The starting design is a nanobody that sits across a largely helical face of the VapC45 PIN like domain-containing protein from Rhodospirillales. The structures and binding outcomes described here all come from computation, and none has been measured.

Target sequence: MKFVFDEHLPPRLAKAIGVLAENEPYEIDHLRSLYPAGTKDLQWIPELGRQEGCVFISEDRRIRTRPAEKEALRASGLVGFFLAKGWNQEGLWERAALLIRWWPRIVATASSARPGDQFEVPHRSTPSDLKAPRR

Starting nanobody: EVQLVESGGGLVQAGGSLRLSCAASGFTVSDNHMYWYRQAPGKEREWVAAILTSGDTYYADSVKGRFTISRDNSKNTVYLQMNSLKPEDTAVYYCNVFIFITRRKVEQYWGQGTQVTVSS

A model of the two together, with the target as the first chain:
């Protein structure tokens, strides 16, 4: 299983989680490490869908609302975790703290997810079970 | 060596049609997602269309219903059929692919491009 952070999330955040998870049976990466800057959603979504067990973490909610991107996401079979509104208003340290708190729930949910499942991670400091997936 | 060579561009009247070709070598077209981009003078390069390994196709809103991406696996070639062309379609058109070097690393390849000019 491989978690890929989107371009709106700091590469340093992906690296920090990666160090904490270095002995775990999954890998962590960032779109900027995999694809050139400015790679479009209608390209990286299908490209990640070619990778077995790939899961993405995103702050870009527009991916779920634009018709072509929504269809590409469904067709790709990617499992996705969308950080709810409010996450992008936090500084690096607060986003890191929140993500560390939520990370075990994200991993557990990803481990049982079906291809194409999309989850929303609430903007709050106390983790809970994620709601049933969309799509 | 991975190469992409676009052809079929030219000057056409508004409302006309052109068919672009992208001849690929060094990889198998049907094993990869293939893309068309375009770049008008003074503008950023913009995504136009995709054909996935499954055969599923996607289009930018500005070309949907007018352009058709397809492939011929026997010729290792991708096509862009452009109908009902508008002056706004004037651009250099590029073929594009991402090839996995390793399970974790990709390389992006572009062709040299082919010019399409649509006169009013």
């Amino acid at each position: 299983m491989k978690f890929v952070f989107d371009e709106h999330l700091p590469p340093r955040l992906a690296k920090a989680i990666g160090v904490l998870a270095e002995n775990e049976p999954y890998e962590i990466d960032h779109l900027r490490s995999l694809y050139p800057a400015g790679t479009k959603d209608l390209q990286w979504i299908p490209e990640l869908g070619r990778q077995e067990g790939c899961v993405f973490i995103s702050e870009d909610r527009r991916i779920r609302t634009r018709p072509a991107e929504k269809e590409a996401l469904r067709a790709s079979g990617l499992v996705g975790f969308f950080l709810a509104k409010g996450w992008n208003q936090e500084g690096l340290w607060e986003r890191a703290a929140l993500l560390i708190r939520w990370w075990p729930r994200i991993v557990a949910t990803a481990s049982s997810a079906r291809p194409g499942d999309q989850f929303e991670v609430p903007h709050r400091s106390t983790p809970s079970d994620l709601k049933a997936p969309r799509r | 060596e991975v190469q992409l060579v676009e052809s079929g561009g030219g000057l056409v009247q508004a409302g006309g049609s052109l068919r672009l070709s992208c001849a690929a070598s060094g990889f198998t077209v049907s094993d990869n997602h293939m893309y068309w981009y375009r770049q008008a003078p003074g503008k950023e390069r913009e995504w136009v269309a995709a054909i996935l390994t499954s055969g599923d196709t996607y289009y930018a809103d500005s070309v949907k219903g007018r352009f058709t991406i397809s492939r011929d696996n026997s010729k290792n070639t991708v096509y862009l059929q452009m109908n009902s062309l508008k002056p706004e379609d004037t651009a250099v058109y590029y073929c594009n692919v991402f090839i996995f070097i390793t399970r974790r690393k990709v390389e992006q390849y572009w062709g040299q491009g082919t010019q399409v000019t649509v006169s009013s």

Residues are numbered sequentially along each chain, not by an antibody scheme. At the centre of the interface, the binder's H33, Y35 and F98 lie against the target helix carrying Q43, P46, E47 and R50, while its Y37 and N96 hydrogen-bond to target Q43. On one flank, Y58 of CDR2 rests on target E71 and A72. On the other, CDR3 covers the target's own Y35 and P36 and extends R104 into salt bridges with target E27 and D29. Each new design is made from the best so far, the incumbent, and compared with it.

The first design carries F100I and is expected to be a stronger binder than the start. In CDR3, the phenylalanine lies against target R50 and Q51, whereas the smaller isoleucine keeps only R50. Nearby, the backbone of binder R103 gains a hydrogen bond to target K2, so the benefit may come from how the loop settles. F100I is carried forward.

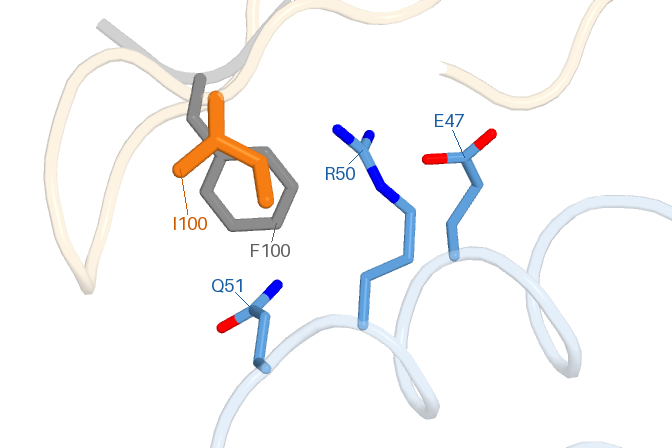
F100I beside target E47, R50 and Q51, with the old side chain in gray, the new one in orange and target residues in blue. Here and below, any dashes link polar atoms that lie close in one sampled model; a bond that most other predictions lack is treated as absent in the text.

With N96M+R104A, a much weaker binder is expected. In the incumbent, these CDR3 residues supply a hydrogen bond to target Q43 and a salt bridge to target D29, respectively. Neither methionine nor alanine suits those polar roles, but the variant cannot be placed reliably on the target, and the damage cannot be assigned to either swap.

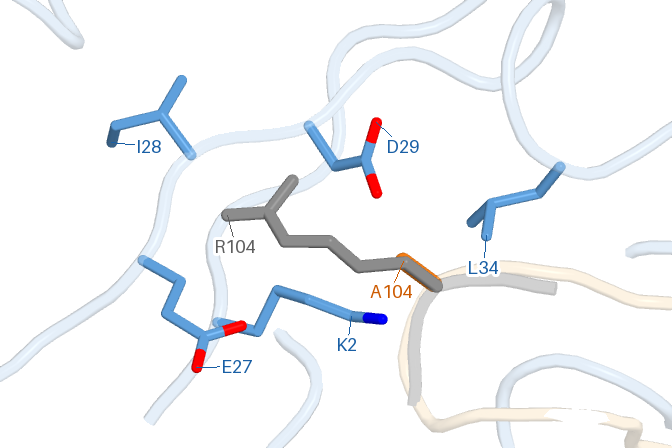
R104A laid onto the incumbent's pose, near target K2, E27, D29 and L34.

R104Y is expected to leave binding about unchanged. The salt bridge to target D29 goes, and the tyrosine instead leans on target E27 and hydrogen-bonds to it. One interaction may offset the other, which suggests that this position can do without a positive charge. The incumbent keeps its arginine.

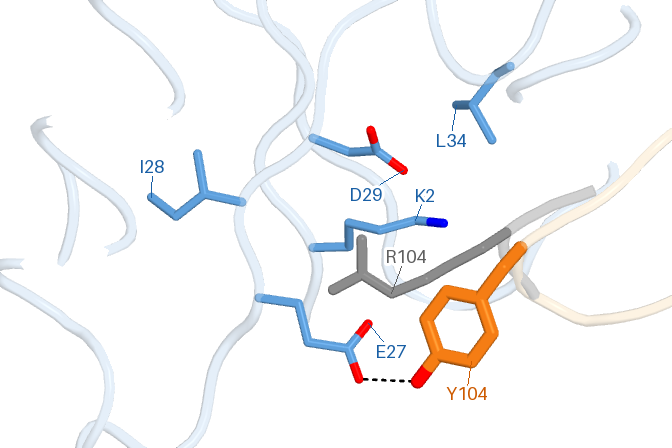
R104Y with target K2, E27, D29 and L34.

The I100D design is expected to be a much weaker binder. Isoleucine offers a nonpolar surface to target R50, and with aspartate no dependable binding arrangement emerges. An acid beside an arginine may look attractive, but target E47 is also in this region, and partly burying a charge means giving up its surrounding water. Either could contribute.

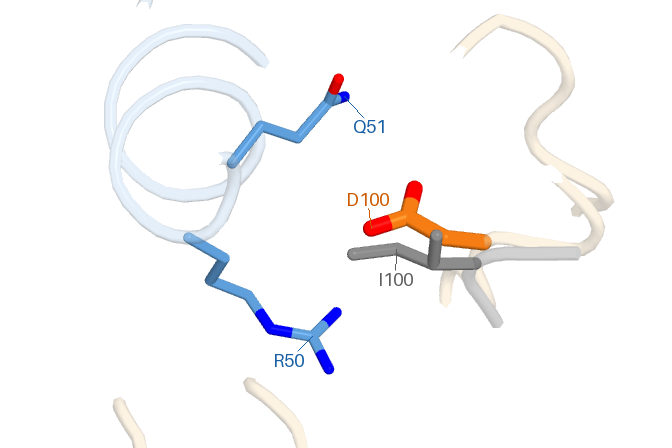
I100D overlaid on the incumbent's pose, beside target R50 and Q51.

R103S yields what is expected to be a weaker binder. Serine preserves this CDR3 residue's backbone hydrogen bond to target K2, but loses the salt bridge that arginine makes with target E27. Because the backbone contact survives, the charge pairing is the likely source of the difference.

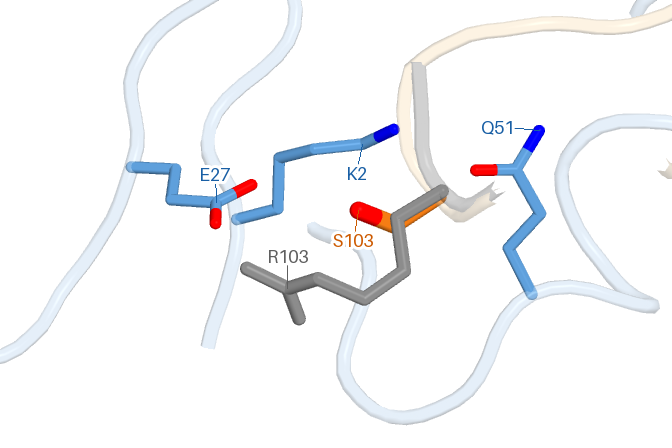
R103S near target K2, E27 and Q51.

Making the swap Y35R in CDR1 is expected to give a much weaker binder. The binder's tyrosine lies across target Q43 and E47 and hydrogen-bonds to E47. Arginine could in principle pair with that glutamate, yet the variant has no convincing placement. This central site seems to suit a flat ring with a polar tip better than a flexible charged chain.

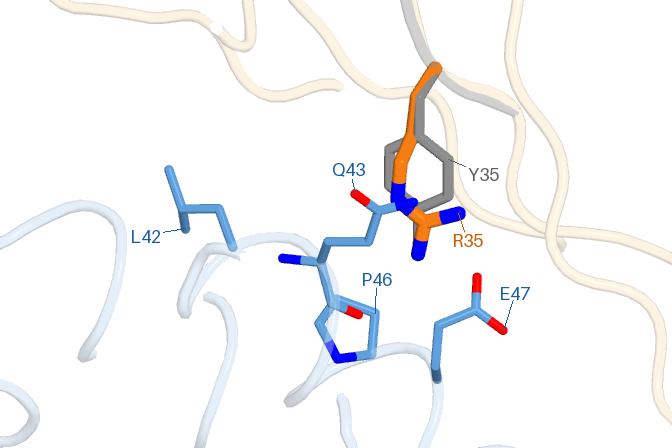
Binder Y35R laid onto the incumbent's pose, facing target L42, Q43, P46 and E47.

N32Q+R104K is expected to be neither a stronger nor a weaker binder. In CDR1, glutamine retains asparagine's hydrogen bond to target R50, although neighbouring binder D31 loses its backbone bond to that residue. Lysine gives up the salt bridge and only grazes target D29, S33 and L34. Keeping a charge does not guarantee keeping its contact, and the D29 bridge again looks dispensable. Neither swap is retained.

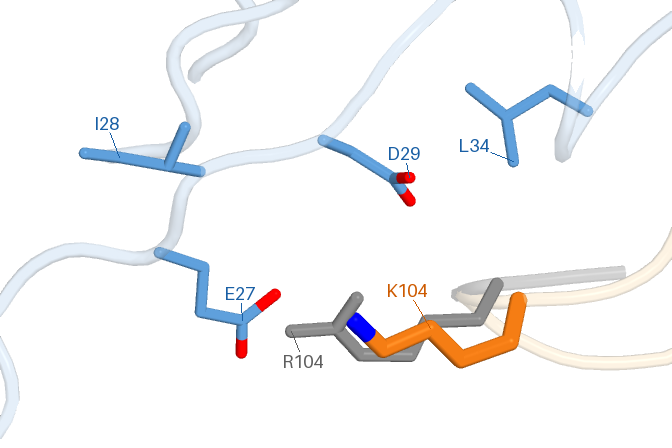
R104K beside target E27, I28, D29 and L34.

For Y58R+R104L, the expectation is a much weaker binder. The swaps remove the CDR2 ring resting on target E71 and A72 along with the CDR3 bridge to target D29, and the resulting complex is too uncertain to interpret. The earlier tolerance at position 104 casts suspicion on Y58R, but leucine there has not been tried alone.

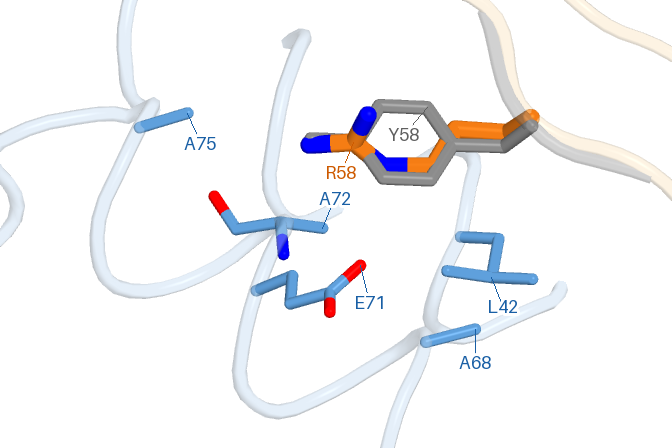
Y58R overlaid on the incumbent's pose, near target A68, E71, A72 and A75.

The Y58L+I100Y design is expected to be a much stronger binder. Leucine covers target E71 and A72 as tyrosine did. The new Y100 keeps the contact with target R50, adds one with target Y35, and hydrogen-bonds to target Y35 and E47. Elsewhere, binder Y37 meets target K40, binder W47 hydrogen-bonds to the backbone of target L42, and binder D56 reaches target A75, while binder R103 loses its backbone bond to target K2.

Tyrosine plausibly suits position 100 because it combines a broad surface with a hydroxyl that both phenylalanine and isoleucine lack. Leucine may also let CDR2 settle closer, so the gain belongs to the pair. Both swaps enter the new incumbent.

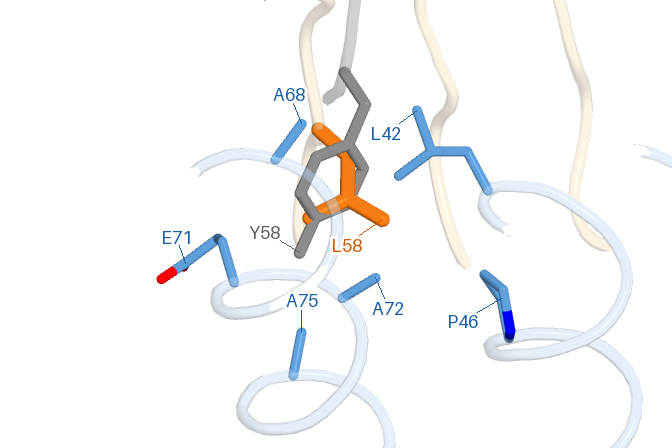
Y58L with target L42, P46, E71, A72 and A75.

Y35L+L58S is expected to be a much weaker binder than this new incumbent. The binder's Y35 lies on target Q43 and E47, hydrogen-bonding to the backbone of the first and to the second. A leucine side chain cannot form those bonds, and serine at 58 offers little surface to target E71 and A72. Both losses could matter, though the variant yields no trustworthy structure in which to check.

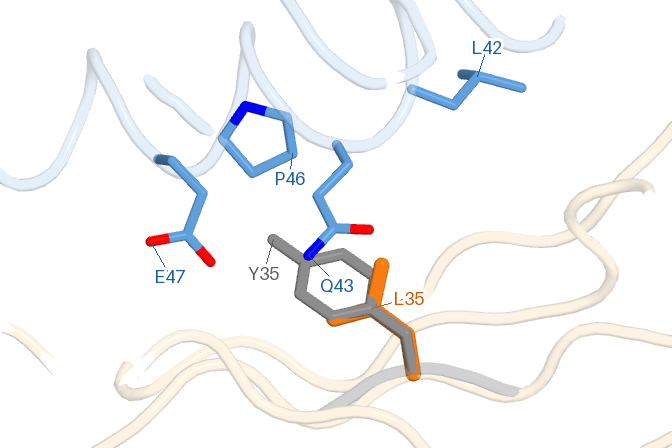
Binder Y35L laid onto the incumbent's pose, beside target L42, Q43, P46 and E47.

Combining F98G+R104Y is expected to produce a much weaker binder. F98 nestles among target Y35, P36, T39, Q43 and E47, whereas glycine scarcely reaches the surface. Binder Y37 also stops resting against target K40 and Q43, and binder W47 loses its bond to the backbone of target L42. New contacts from binder Y104 to target K2 and E27, and from binder Y100 to target Q51 and the E47 backbone, do not compensate. Since R104Y alone was neutral in an earlier incumbent, the missing phenyl ring is the probable cause.

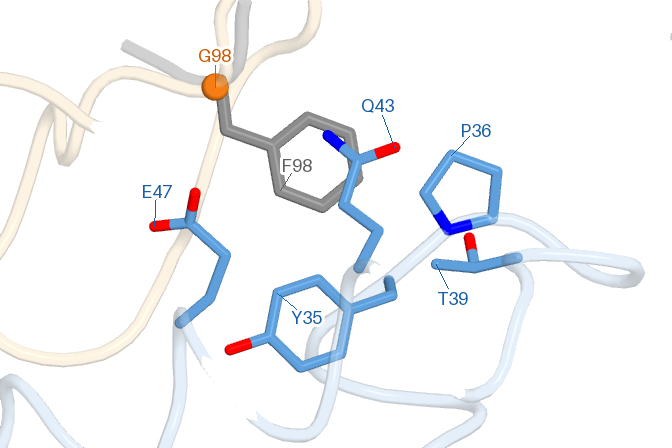
F98G among target Y35, P36, T39, Q43 and E47.

From Y35I+Y100K, a much weaker binder is expected. Both binder tyrosines hydrogen-bond to target E47, with the ring at 35 lying against target Q43 and the ring at 100 against target Y35 and R50. Isoleucine lacks the reach and the hydroxyl, and lysine would bring a positive charge near R50. No reliable complex is predicted, so their separate effects remain unknown.

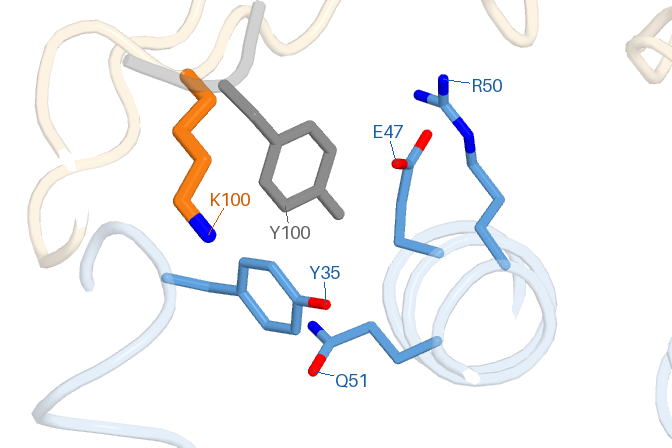
Y100K overlaid on the incumbent's pose, near target Y35, E47, R50 and Q51.

L58P+R103S is expected to be a weaker binder. Proline fails to hold leucine's contact with target E71 and A72, and serine loses the bridge to target E27, merely brushing target K2 and Q51. Binder D56 and D61 also leave target A75 and P67, and a new salt bridge from binder E44 to target K40 does not make up the difference. R103S was already unfavourable alone, so proline's share is unclear.

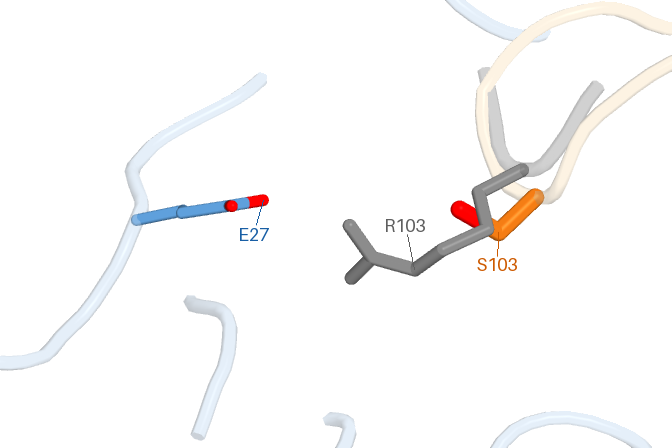
R103S beside target E27.

With N96Q, the design is expected to bind about as well as the incumbent. The longer amide still hydrogen-bonds to target Q43, although binder Y37 no longer rests against that residue. This CDR3 site appears to accept extra length when the polar group is preserved. The incumbent stays as it is.

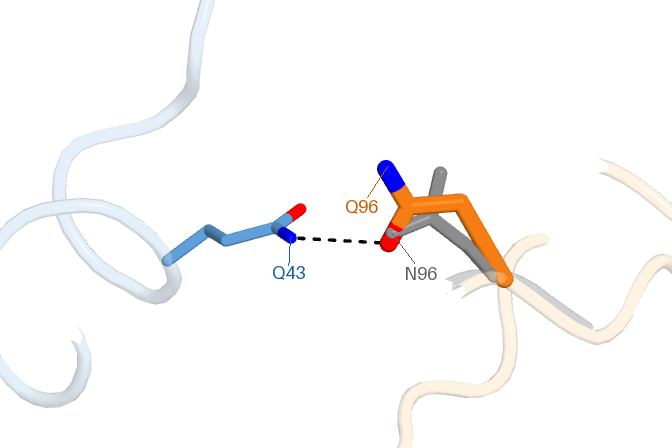
N96Q next to target Q43.

Y59L is expected to be a binder of much the same strength. Both the old and the new CDR2 side chain only skim target A68, which probably explains the indifference. Binder D56 loses its contact with target A75 at no evident cost, and the swap is not kept.

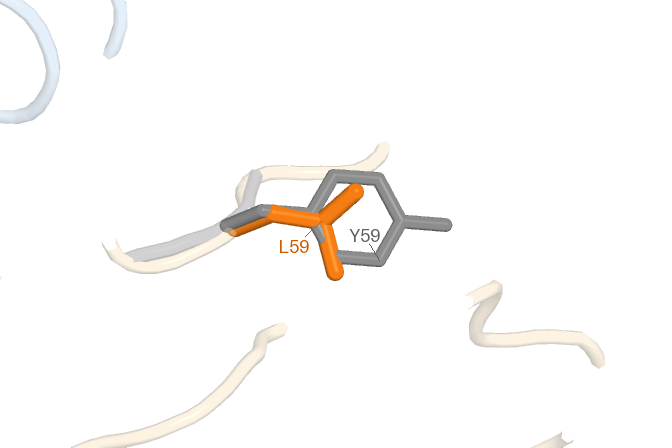
Y59L, with no target residue close enough to be drawn.

The swap V106E is expected to make a much weaker binder. Glutamate still touches target Y35, as this CDR3 valine does, but binder Y100 loses both its hydrogen bond and its ring contact with that residue. The binder's own Y35 also loses its bond to the backbone of target Q43. A longer, charged side chain here seems to disturb the surrounding network even while keeping its own contact.

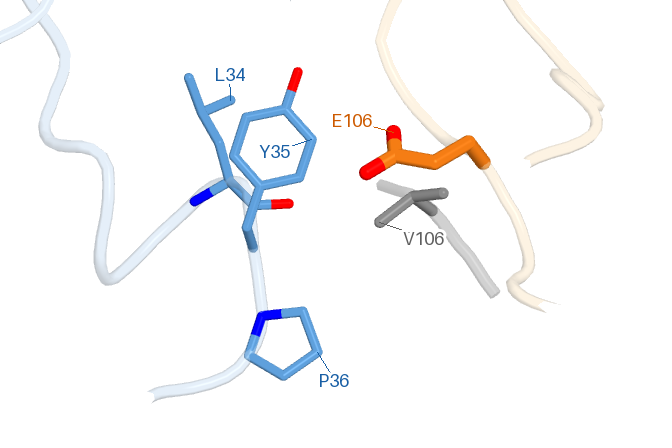
V106E beside target L34, Y35 and P36.

The best design overall is the one produced by Y58L+I100Y. It differs from the start by Y58L+F100Y, is expected to be a much stronger binder than the start, and has a confidently predicted interface.

Final nanobody: EVQLVESGGGLVQAGGSLRLSCAASGFTVSDNHMYWYRQAPGKEREWVAAILTSGDTLYADSVKGRFTISRDNSKNTVYLQMNSLKPEDTAVYYCNVFIYITRRKVEQYWGQGTQVTVSS

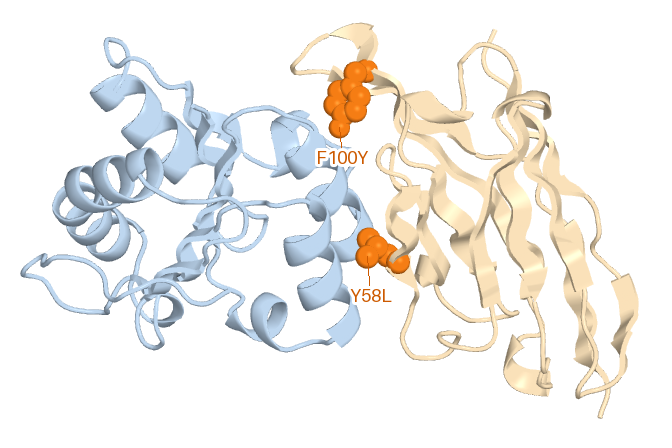
The whole final complex, with the target in pale blue, the binder in pale orange and the changed side chains, L58 and Y100, as orange spheres.

The predictions favour an aromatic core against this target, with binder Y35, F98 and Y100 gathered around target Y35, Q43, E47 and R50 and supported by binder H33, Y37 and W47. They prefer tyrosine at binder position 35 and a large ring at 98. Tyrosine at 100 with leucine at 58, facing target E71 and A72, is the best pairing tried. Around that core, they favour a small nonpolar residue at 106 and an arginine at 103 to pair with target E27, and they accept either amide at 96 for target Q43. Binder positions 32, 59 and 104 tolerate some change without predicted gain. The swaps to avoid are those that strip out the central rings or put a charge at binder position 35, 100 or 106, and possibly 58, even where an opposite charge on the target lies close by.